# Substitutions in a minibinder designed against PilT

The target was the bacterial protein annotated as twitching motility protein PilT, or a domain of it, with the sequence: MSGSAPFLLDTHVVVWAVHEPDRLSTHARALITDVRHELLVSAASAWELATKSRVGKLPGGELLVATFEQQVAALGATLVDITPQDAILAGGFAWSHRDPFDRMLAAQALTRSGVLVTADPALTALAAVPTVW

The starting design was a 75-residue minibinder: SEEINADEVDATENYIEFFYLPYLKPGIDDPEQLRKFKNWLRAVIRFYERRIAEGDSPRLRKAVADLRALIEALS

This is the structural model for those sequences.
Amino acid sequence: MSGSAPFLLDTHVVVWAVHEPDRLSTHARALITDVRHELLVSAASAWELATKSRVGKLPGGELLVATFEQQVAALGATLVDITPQDAILAGGFAWSHRDPFDRMLAAQALTRSGVLVTADPALTALAAVPTVW
Amino acid sequence: SEEINADEVDATENYIEFFYLPYLKPGIDDPEQLRKFKNWLRAVIRFYERRIAEGDSPRLRKAVADLRALIEALS
């Protein structure tokens, strides 16, 4: 199998890589452009982006939502499904943070023994999940 | 959460010019990865064409033409 942990991209990292790459840290940019790394993007990020676009919280996001699968593939990342195991863990693990999308990303990083690429303070403070930025 | 750029044409051009070409493309010499990039360009073209059908735009027509030329150049 792979000799290194996969990197699961936070939704904002996907958005910044596509729309505003200068907002990525130098480390995160180097990480996601290194072809040796296994990059994952969650179906939960598609759900989050579609939701935010529908409610007007993602201006200009309709293109990204409409082309999401092709964009993820073009980044060199693999789109991963939400499994029942992911969902049960996301719903139940001991963490006071309520955002269901963040909870799903944390759960999926755990179930895949991966590292979450994120600048979100709530996620970086969660000791159970390794994060990088 | 940070606001993203509302102009979809500018965002596409920024990604290609400031992310894909300088950072991703130099590390990719796999034909399958190039094919995925071209598939994305085609998906963007289809999105722009739907918007043109809803209300014509010289800017969107130029963006489509530019993306088609890029696909040909990447052959």

The site was largely helical and was covered by two binder helices. From helix 1, Glu8 lay against target Gly60 and Leu63, and Ala11 against target His19. Binder Tyr15, Phe19 and Tyr23 spread over a target patch that included Val18, Ile32, Thr33 and Leu75. From helix 2, Trp40, Ala43, Val44 and Phe47 followed the target helix running from Glu62 to Leu75, and binder Arg51 formed a salt bridge with Glu62.

Every structure and outcome described here was computed, and none rests on a binding measurement. Each candidate was made from the best design so far, called the template, and compared with it. Substitutions always refer to the binder.

## 1. Ala43Ile/Arg51Leu

Ala43Ile/Arg51Leu scored far below the starting design, which remained the template. In helix 2, Ala43 had fitted against target Thr67 and Gln70, while Arg51 had paired with target Glu62. The candidate could not be placed reliably on the target. Crowding by the branched isoleucine and loss of the salt bridge were both plausible causes, but their effects could not be separated.

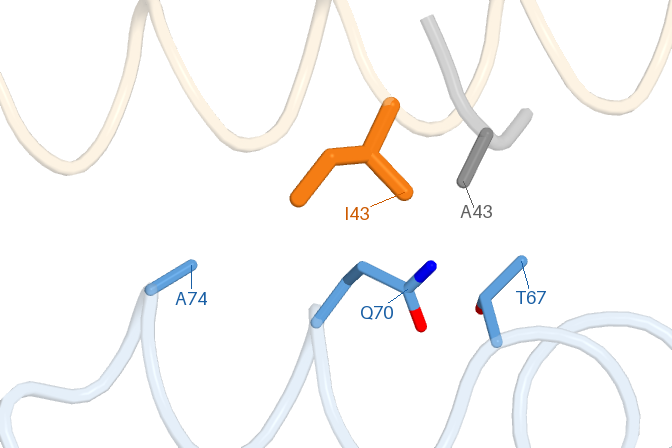
Ala43Ile beside target Thr67, Gln70 and Ala74, with the old side chain in gray, the new one in orange and target residues in blue. In every panel, a dashed line is a polar contact in that particular model; the text goes by what most predictions agree on, which may be fewer bonds.

## 2. Tyr15Phe/Arg51Glu

Tyr15Phe/Arg51Glu was predicted to be strongly deleterious and was discarded. Tyr15, in helix 1, had rested on target Ala17, Val18 and Leu75, and phenylalanine removed only its hydroxyl. Glutamate at position 51 reversed the charge facing target Glu62. No dependable model of the complex emerged. Repulsion between the carboxylates was a reasonable explanation, although the paired change left it unproven.

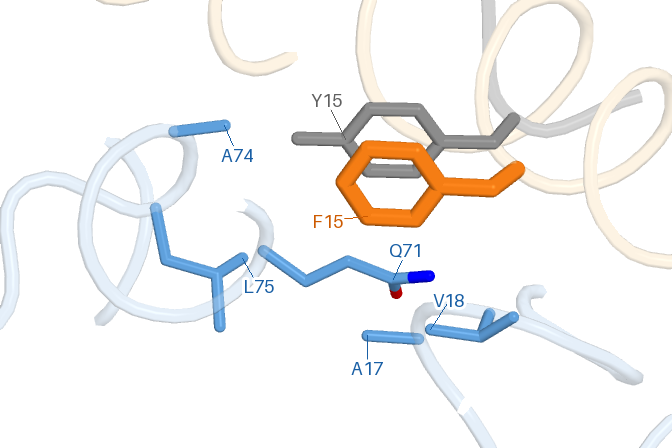
Tyr15Phe with target Ala17, Val18, Gln71, Ala74 and Leu75.

## 3. Tyr15Phe/Trp40Phe

Tyr15Phe/Trp40Phe scored above the starting design and became the template. Phe15 kept the contact with target Leu75 but exchanged Ala17 and Val18 for Ala74. In helix 2, Phe40 covered target Gln70, Gln71 and Ala74 as tryptophan had, without the hydrogen bond to Gln71. Binder Tyr48 also gained a contact with target Leu63. A ring lacking a hydroxyl may have suited the nonpolar Ala74 and Leu75, but neither substitution could be credited alone.

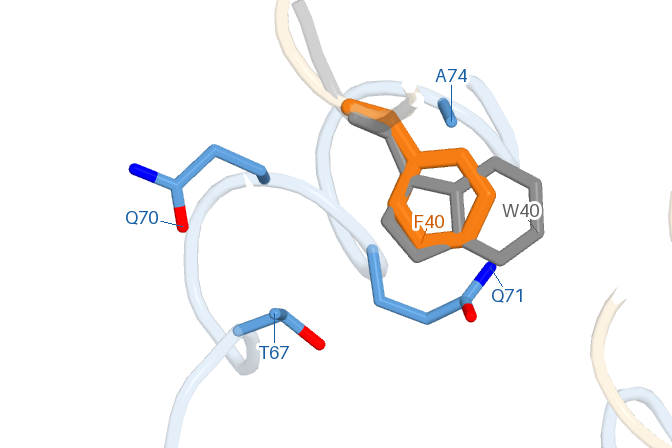
Trp40Phe with target Thr67, Gln70, Gln71 and Ala74.

## 4. Phe47Val

The prediction for Phe47Val was deleterious, so the template was kept. The Phe47 ring had reached from helix 2 across target Glu62, Leu63 and Ala66, whereas valine touched only Leu63. The shorter side chain was still hydrophobic, but it apparently covered too little of the target helix.

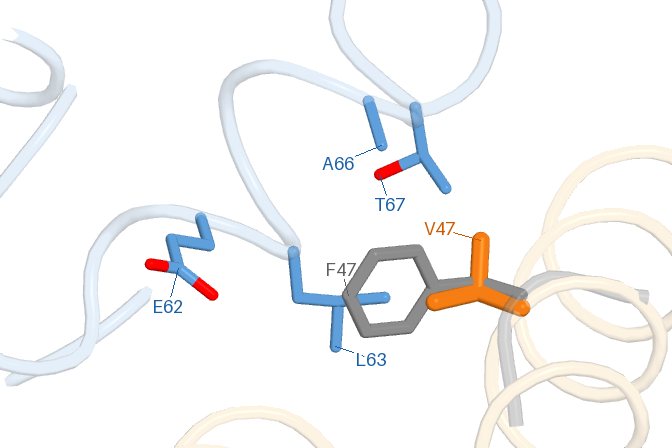
Phe47Val with target Glu62, Leu63, Ala66 and Thr67.

## 5. Phe40Ala

With Phe40Ala, the candidate scored far below the template and was dropped. Phe40 had lain across target Gln70, Gln71 and Ala74. Once the ring was cut back to a methyl group, the binder's position became uncertain, suggesting that the surface buried here helped to anchor helix 2.

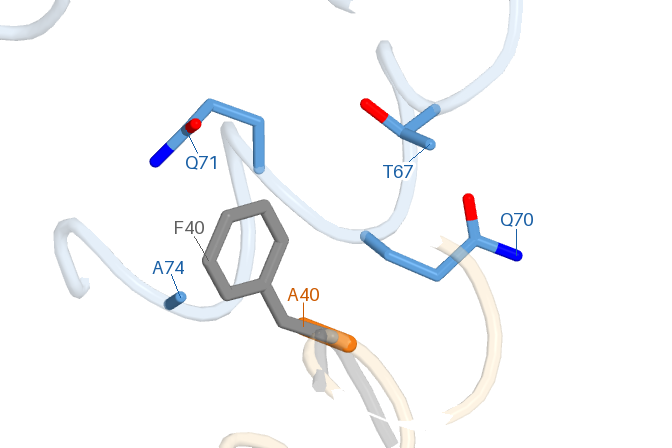
Phe40Ala, overlaid on the template's pose, with target Thr67, Gln70, Gln71 and Ala74.

## 6. Phe47Ile/Tyr48Ile

A strongly deleterious effect was predicted for Phe47Ile/Tyr48Ile, and neither change was retained. Both rings had touched target Leu63, with Phe47 extending to Glu62 and Ala66 as well. The candidate gave no trustworthy bound arrangement. Two β-branched side chains probably could not reproduce the broad packing of the rings, although the share of each was unresolved.

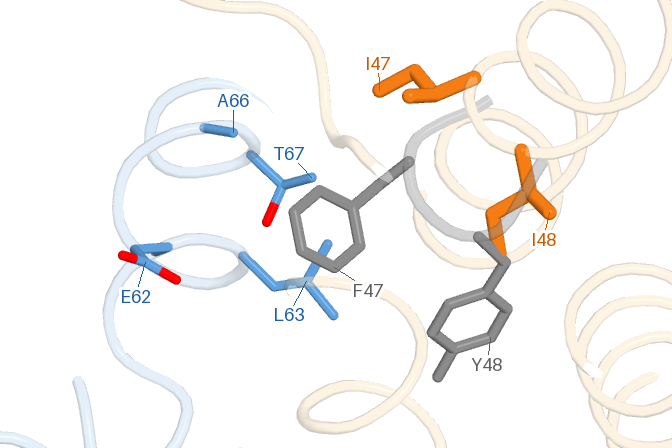
Phe47Ile/Tyr48Ile with target Glu62, Leu63, Ala66 and Thr67.

## 7. Phe47Ile

Phe47Ile alone scored far below the template, so Phe47 stayed. Even with binder Tyr48 intact, replacing the ring over target Glu62, Leu63 and Ala66 was enough to leave the complex poorly defined. Together with the valine result, this suggested a preference for a flat aromatic group over a β-branched one. The contacts did not explain why isoleucine fared worse than the smaller valine.

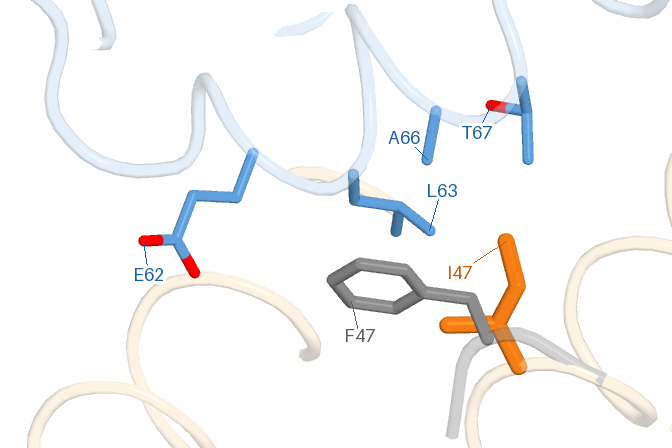
Phe47Ile with target Glu62, Leu63, Ala66 and Thr67.

## 8. Phe40His

Phe40His was predicted to be highly deleterious and was set aside. Histidine preserved a flat ring at the position facing target Gln70, Gln71 and Ala74, yet the binder found no convincing placement. Aromatic character alone thus seemed insufficient, perhaps because imidazole is smaller than a phenyl ring and more costly to remove from water.

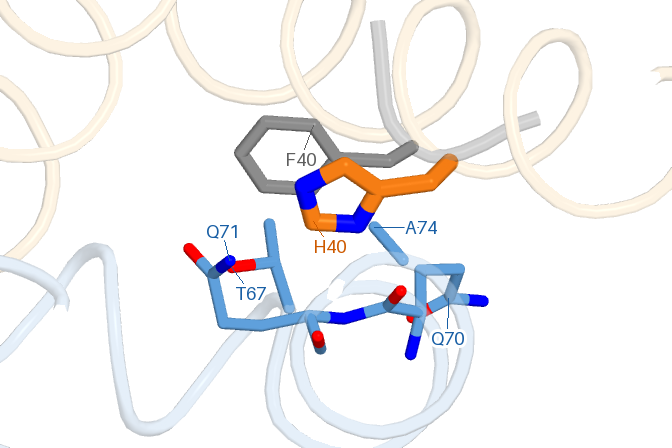
Phe40His, superimposed on the template's pose, with target Thr67, Gln70, Gln71 and Ala74.

## 9. Tyr23Thr/Phe40Asn

The Tyr23Thr/Phe40Asn candidate scored far below the template and went no further. Each helix lost a ring: Tyr23 had touched target Thr33, and Phe40 had covered target Gln70, Gln71 and Ala74. The new contacts could not be modelled with confidence. A poor result with a small polar residue at position 40 agreed with the alanine and histidine variants, but Thr23 may also have contributed.

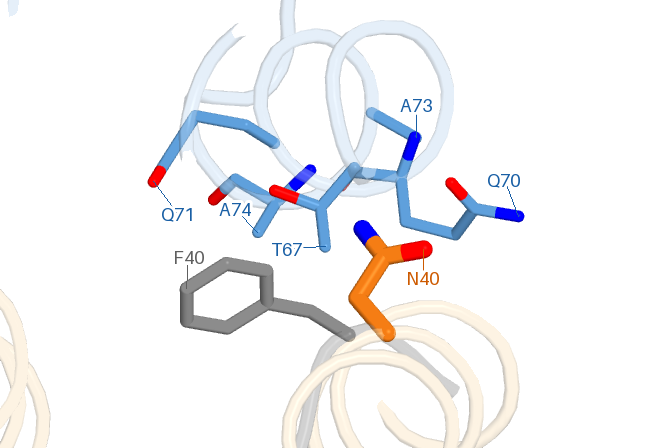
Phe40Asn, overlaid on the template's pose, with target Thr67, Gln70, Gln71, Ala73 and Ala74.

## 10. Ala11Ser/Phe18Ile

Ala11Ser/Phe18Ile was predicted to be strongly deleterious, leaving the template unchanged. In helix 1, Ser11 kept alanine's contact with target His19, added a hydrogen bond to it and reached Val18. Phe18 had only grazed target Pro21, while Ile18 lay against Pro21 and Arg29. Binder Tyr20 gained packing on target Ala74 and a hydrogen bond to its backbone. However, binder Tyr23 and Tyr48 lost their contacts with target Thr33 and Leu63, respectively. New contacts were therefore no guarantee of a better design.

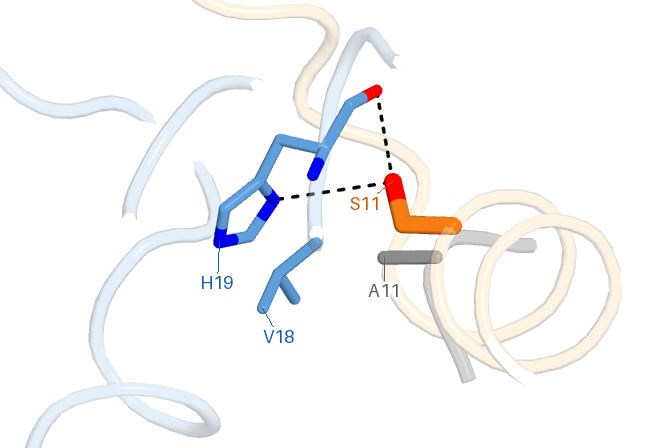
Ala11Ser in the double substitution, with target Val18 and His19.

## 11. Ala11Ser

On its own, Ala11Ser scored far below the template and was rejected. Serine still touched target His19, but without the hydrogen bond. The binder shifted on the target, and its Tyr48 again parted from target Leu63. A hydroxyl may have been costly to bury at this position, and this substitution could have accounted for the preceding result without Phe18Ile.

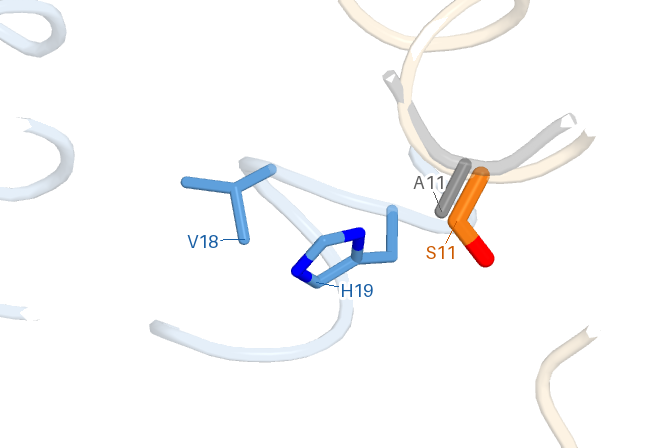
Ala11Ser alone, with target Val18 and His19.

## 12. Pro22Arg

Pro22Arg was predicted to be beneficial and was carried into a new template. Pro22, late in helix 1, had made no persistent contact with the target. Arg22 hydrogen-bonded to the backbone of target Ile32, Thr33, Asp34 and Leu75, and lay against Thr33 and Val35. A long side chain ending in several donors is well suited to backbone carbonyls exposed at helix ends, which probably explained the gain. Removing proline may also have eased the binder helix.

The binder moved as well. Its Asn14 reached target Pro21 and its Phe18 met target Ile32 and Leu75, while its Phe19 left target Leu24 and Thr33, and its Tyr23 left Thr33.

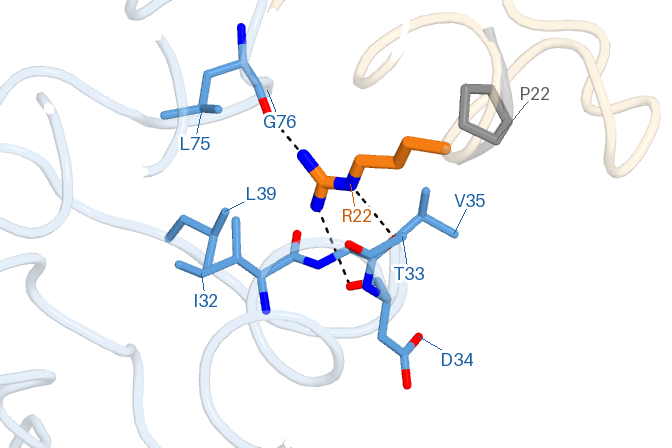
Pro22Arg, with the old binder overlaid on the new pose, beside target Ile32, Thr33, Asp34, Val35 and Leu75.

## 13. Ala11Ile

Ala11Ile scored below the new template, and alanine was kept. The larger side chain touched target His19, as alanine had, and found no further partner. Elsewhere, binder Glu8 and Arg22 lost their hydrogen bonds to the backbone of target Leu63 and Thr33, respectively. The added bulk may have disturbed the seating of helix 1. With serine also disfavored, this position appeared to need a residue both small and nonpolar.

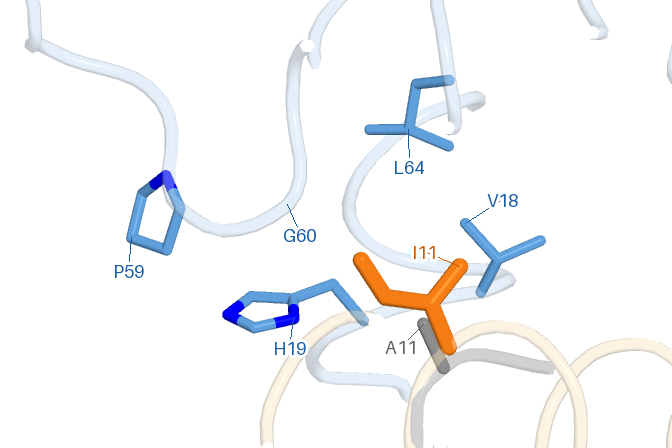
Ala11Ile with target Val18, His19, Pro59, Gly60 and Leu64.

## 14. Glu8Ile/Arg22Tyr

For Glu8Ile/Arg22Tyr the prediction was severely deleterious, and the template stood. Glu8 had hydrogen-bonded to the backbone of target Leu63, and Arg22 to the target backbone around Thr33 and at Leu75. Isoleucine has no polar group, and tyrosine cannot match arginine's array of donors. No reliable complex was obtained, possibly because helix 1 had lost an attachment toward each end.

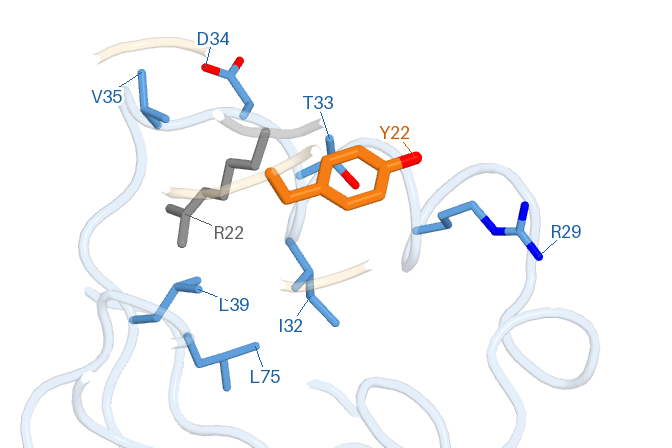
Arg22Tyr, superimposed on the template's pose, with target Arg29, Ile32, Thr33, Asp34, Val35 and Leu75.

## 15. Glu8Leu

Glu8Leu scored below the template and was not adopted. Leucine preserved the packing against target Gly60 and Leu63 and removed a negative charge close to target Glu62. It could not, however, accept the hydrogen bond from the Leu63 backbone, and binder Arg22 lost its bond to the backbone of target Thr33. These bonds seemed to matter more than any relief of charge repulsion.

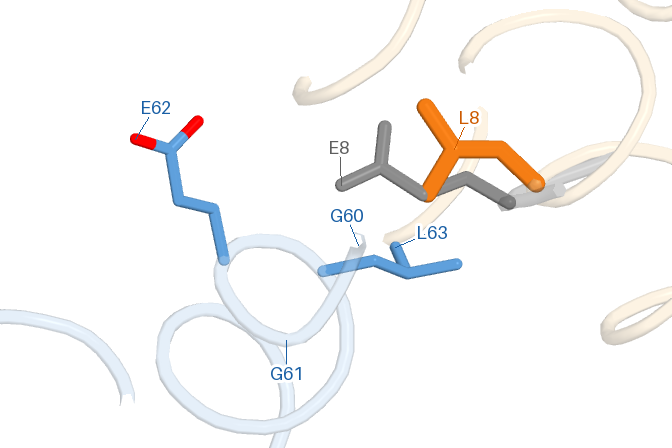
Glu8Leu with target Gly60, Gly61, Glu62 and Leu63.

## 16. Phe40Trp

Phe40Trp, a return to the starting residue, was predicted to be beneficial and was retained. Tryptophan gave up the contact that Phe40 now made with target Thr67, but it covered Gln70, Gln71 and Ala74 and restored the hydrogen bond to Gln71. The indole's combination of a broad face and an NH donor was the likely advantage. This hinted that Tyr15Phe had supplied the gain in candidate 3, although it was never tested alone and the pose had since shifted.

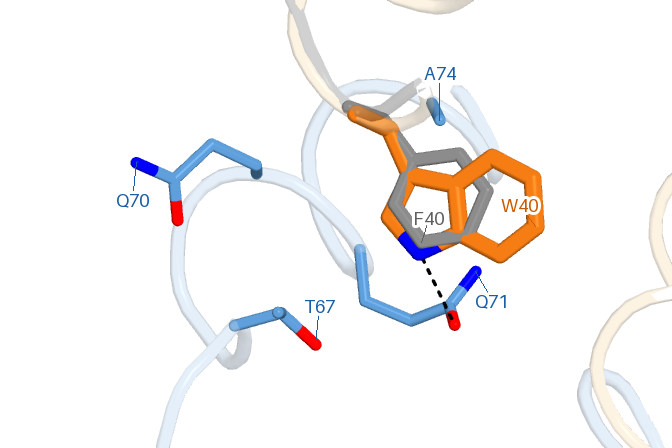
Phe40Trp with target Thr67, Gln70, Gln71 and Ala74.

## The final design and the target's preferences

The best design carried Tyr15Phe/Pro22Arg, scored far above the start and had a confidently predicted interface. Its sequence was: SEEINADEVDATENFIEFFYLRYLKPGIDDPEQLRKFKNWLRAVIRFYERRIAEGDSPRLRKAVADLRALIEALS

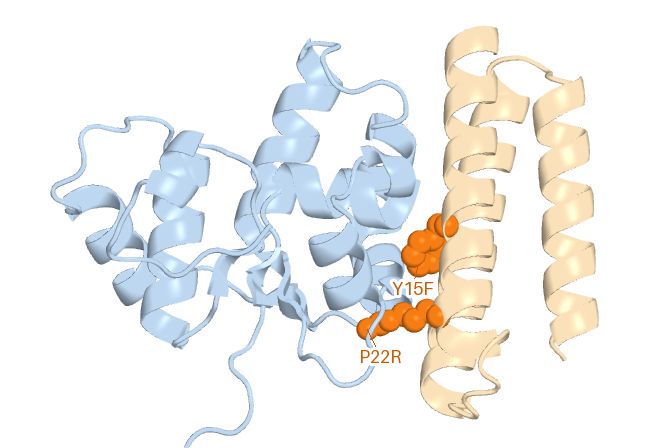
The final complex, with the target in pale blue, the binder in pale orange and the side chains changed by Tyr15Phe/Pro22Arg as orange spheres.

On helix 2, the predictions favored large aromatic side chains: tryptophan, ahead of phenylalanine, at position 40 over target Gln70, Gln71 and Ala74, and phenylalanine at position 47 over target Glu62, Leu63 and Ala66. On helix 1, they favored Glu8 and Arg22 for hydrogen bonds to the target backbone, with a small, nonpolar Ala11 against target His19. Support for Phe15 beside target Leu75, for a compact Ala43 and for Arg51 opposite target Glu62 was less direct, because these positions were changed only in pairs.

The predictions argued against small or small polar residues at position 40, including histidine, against β-branched residues at position 47, and against a hydroxyl or extra bulk at position 11. They also disfavored trading the backbone hydrogen bond at position 8 for hydrophobic contact alone.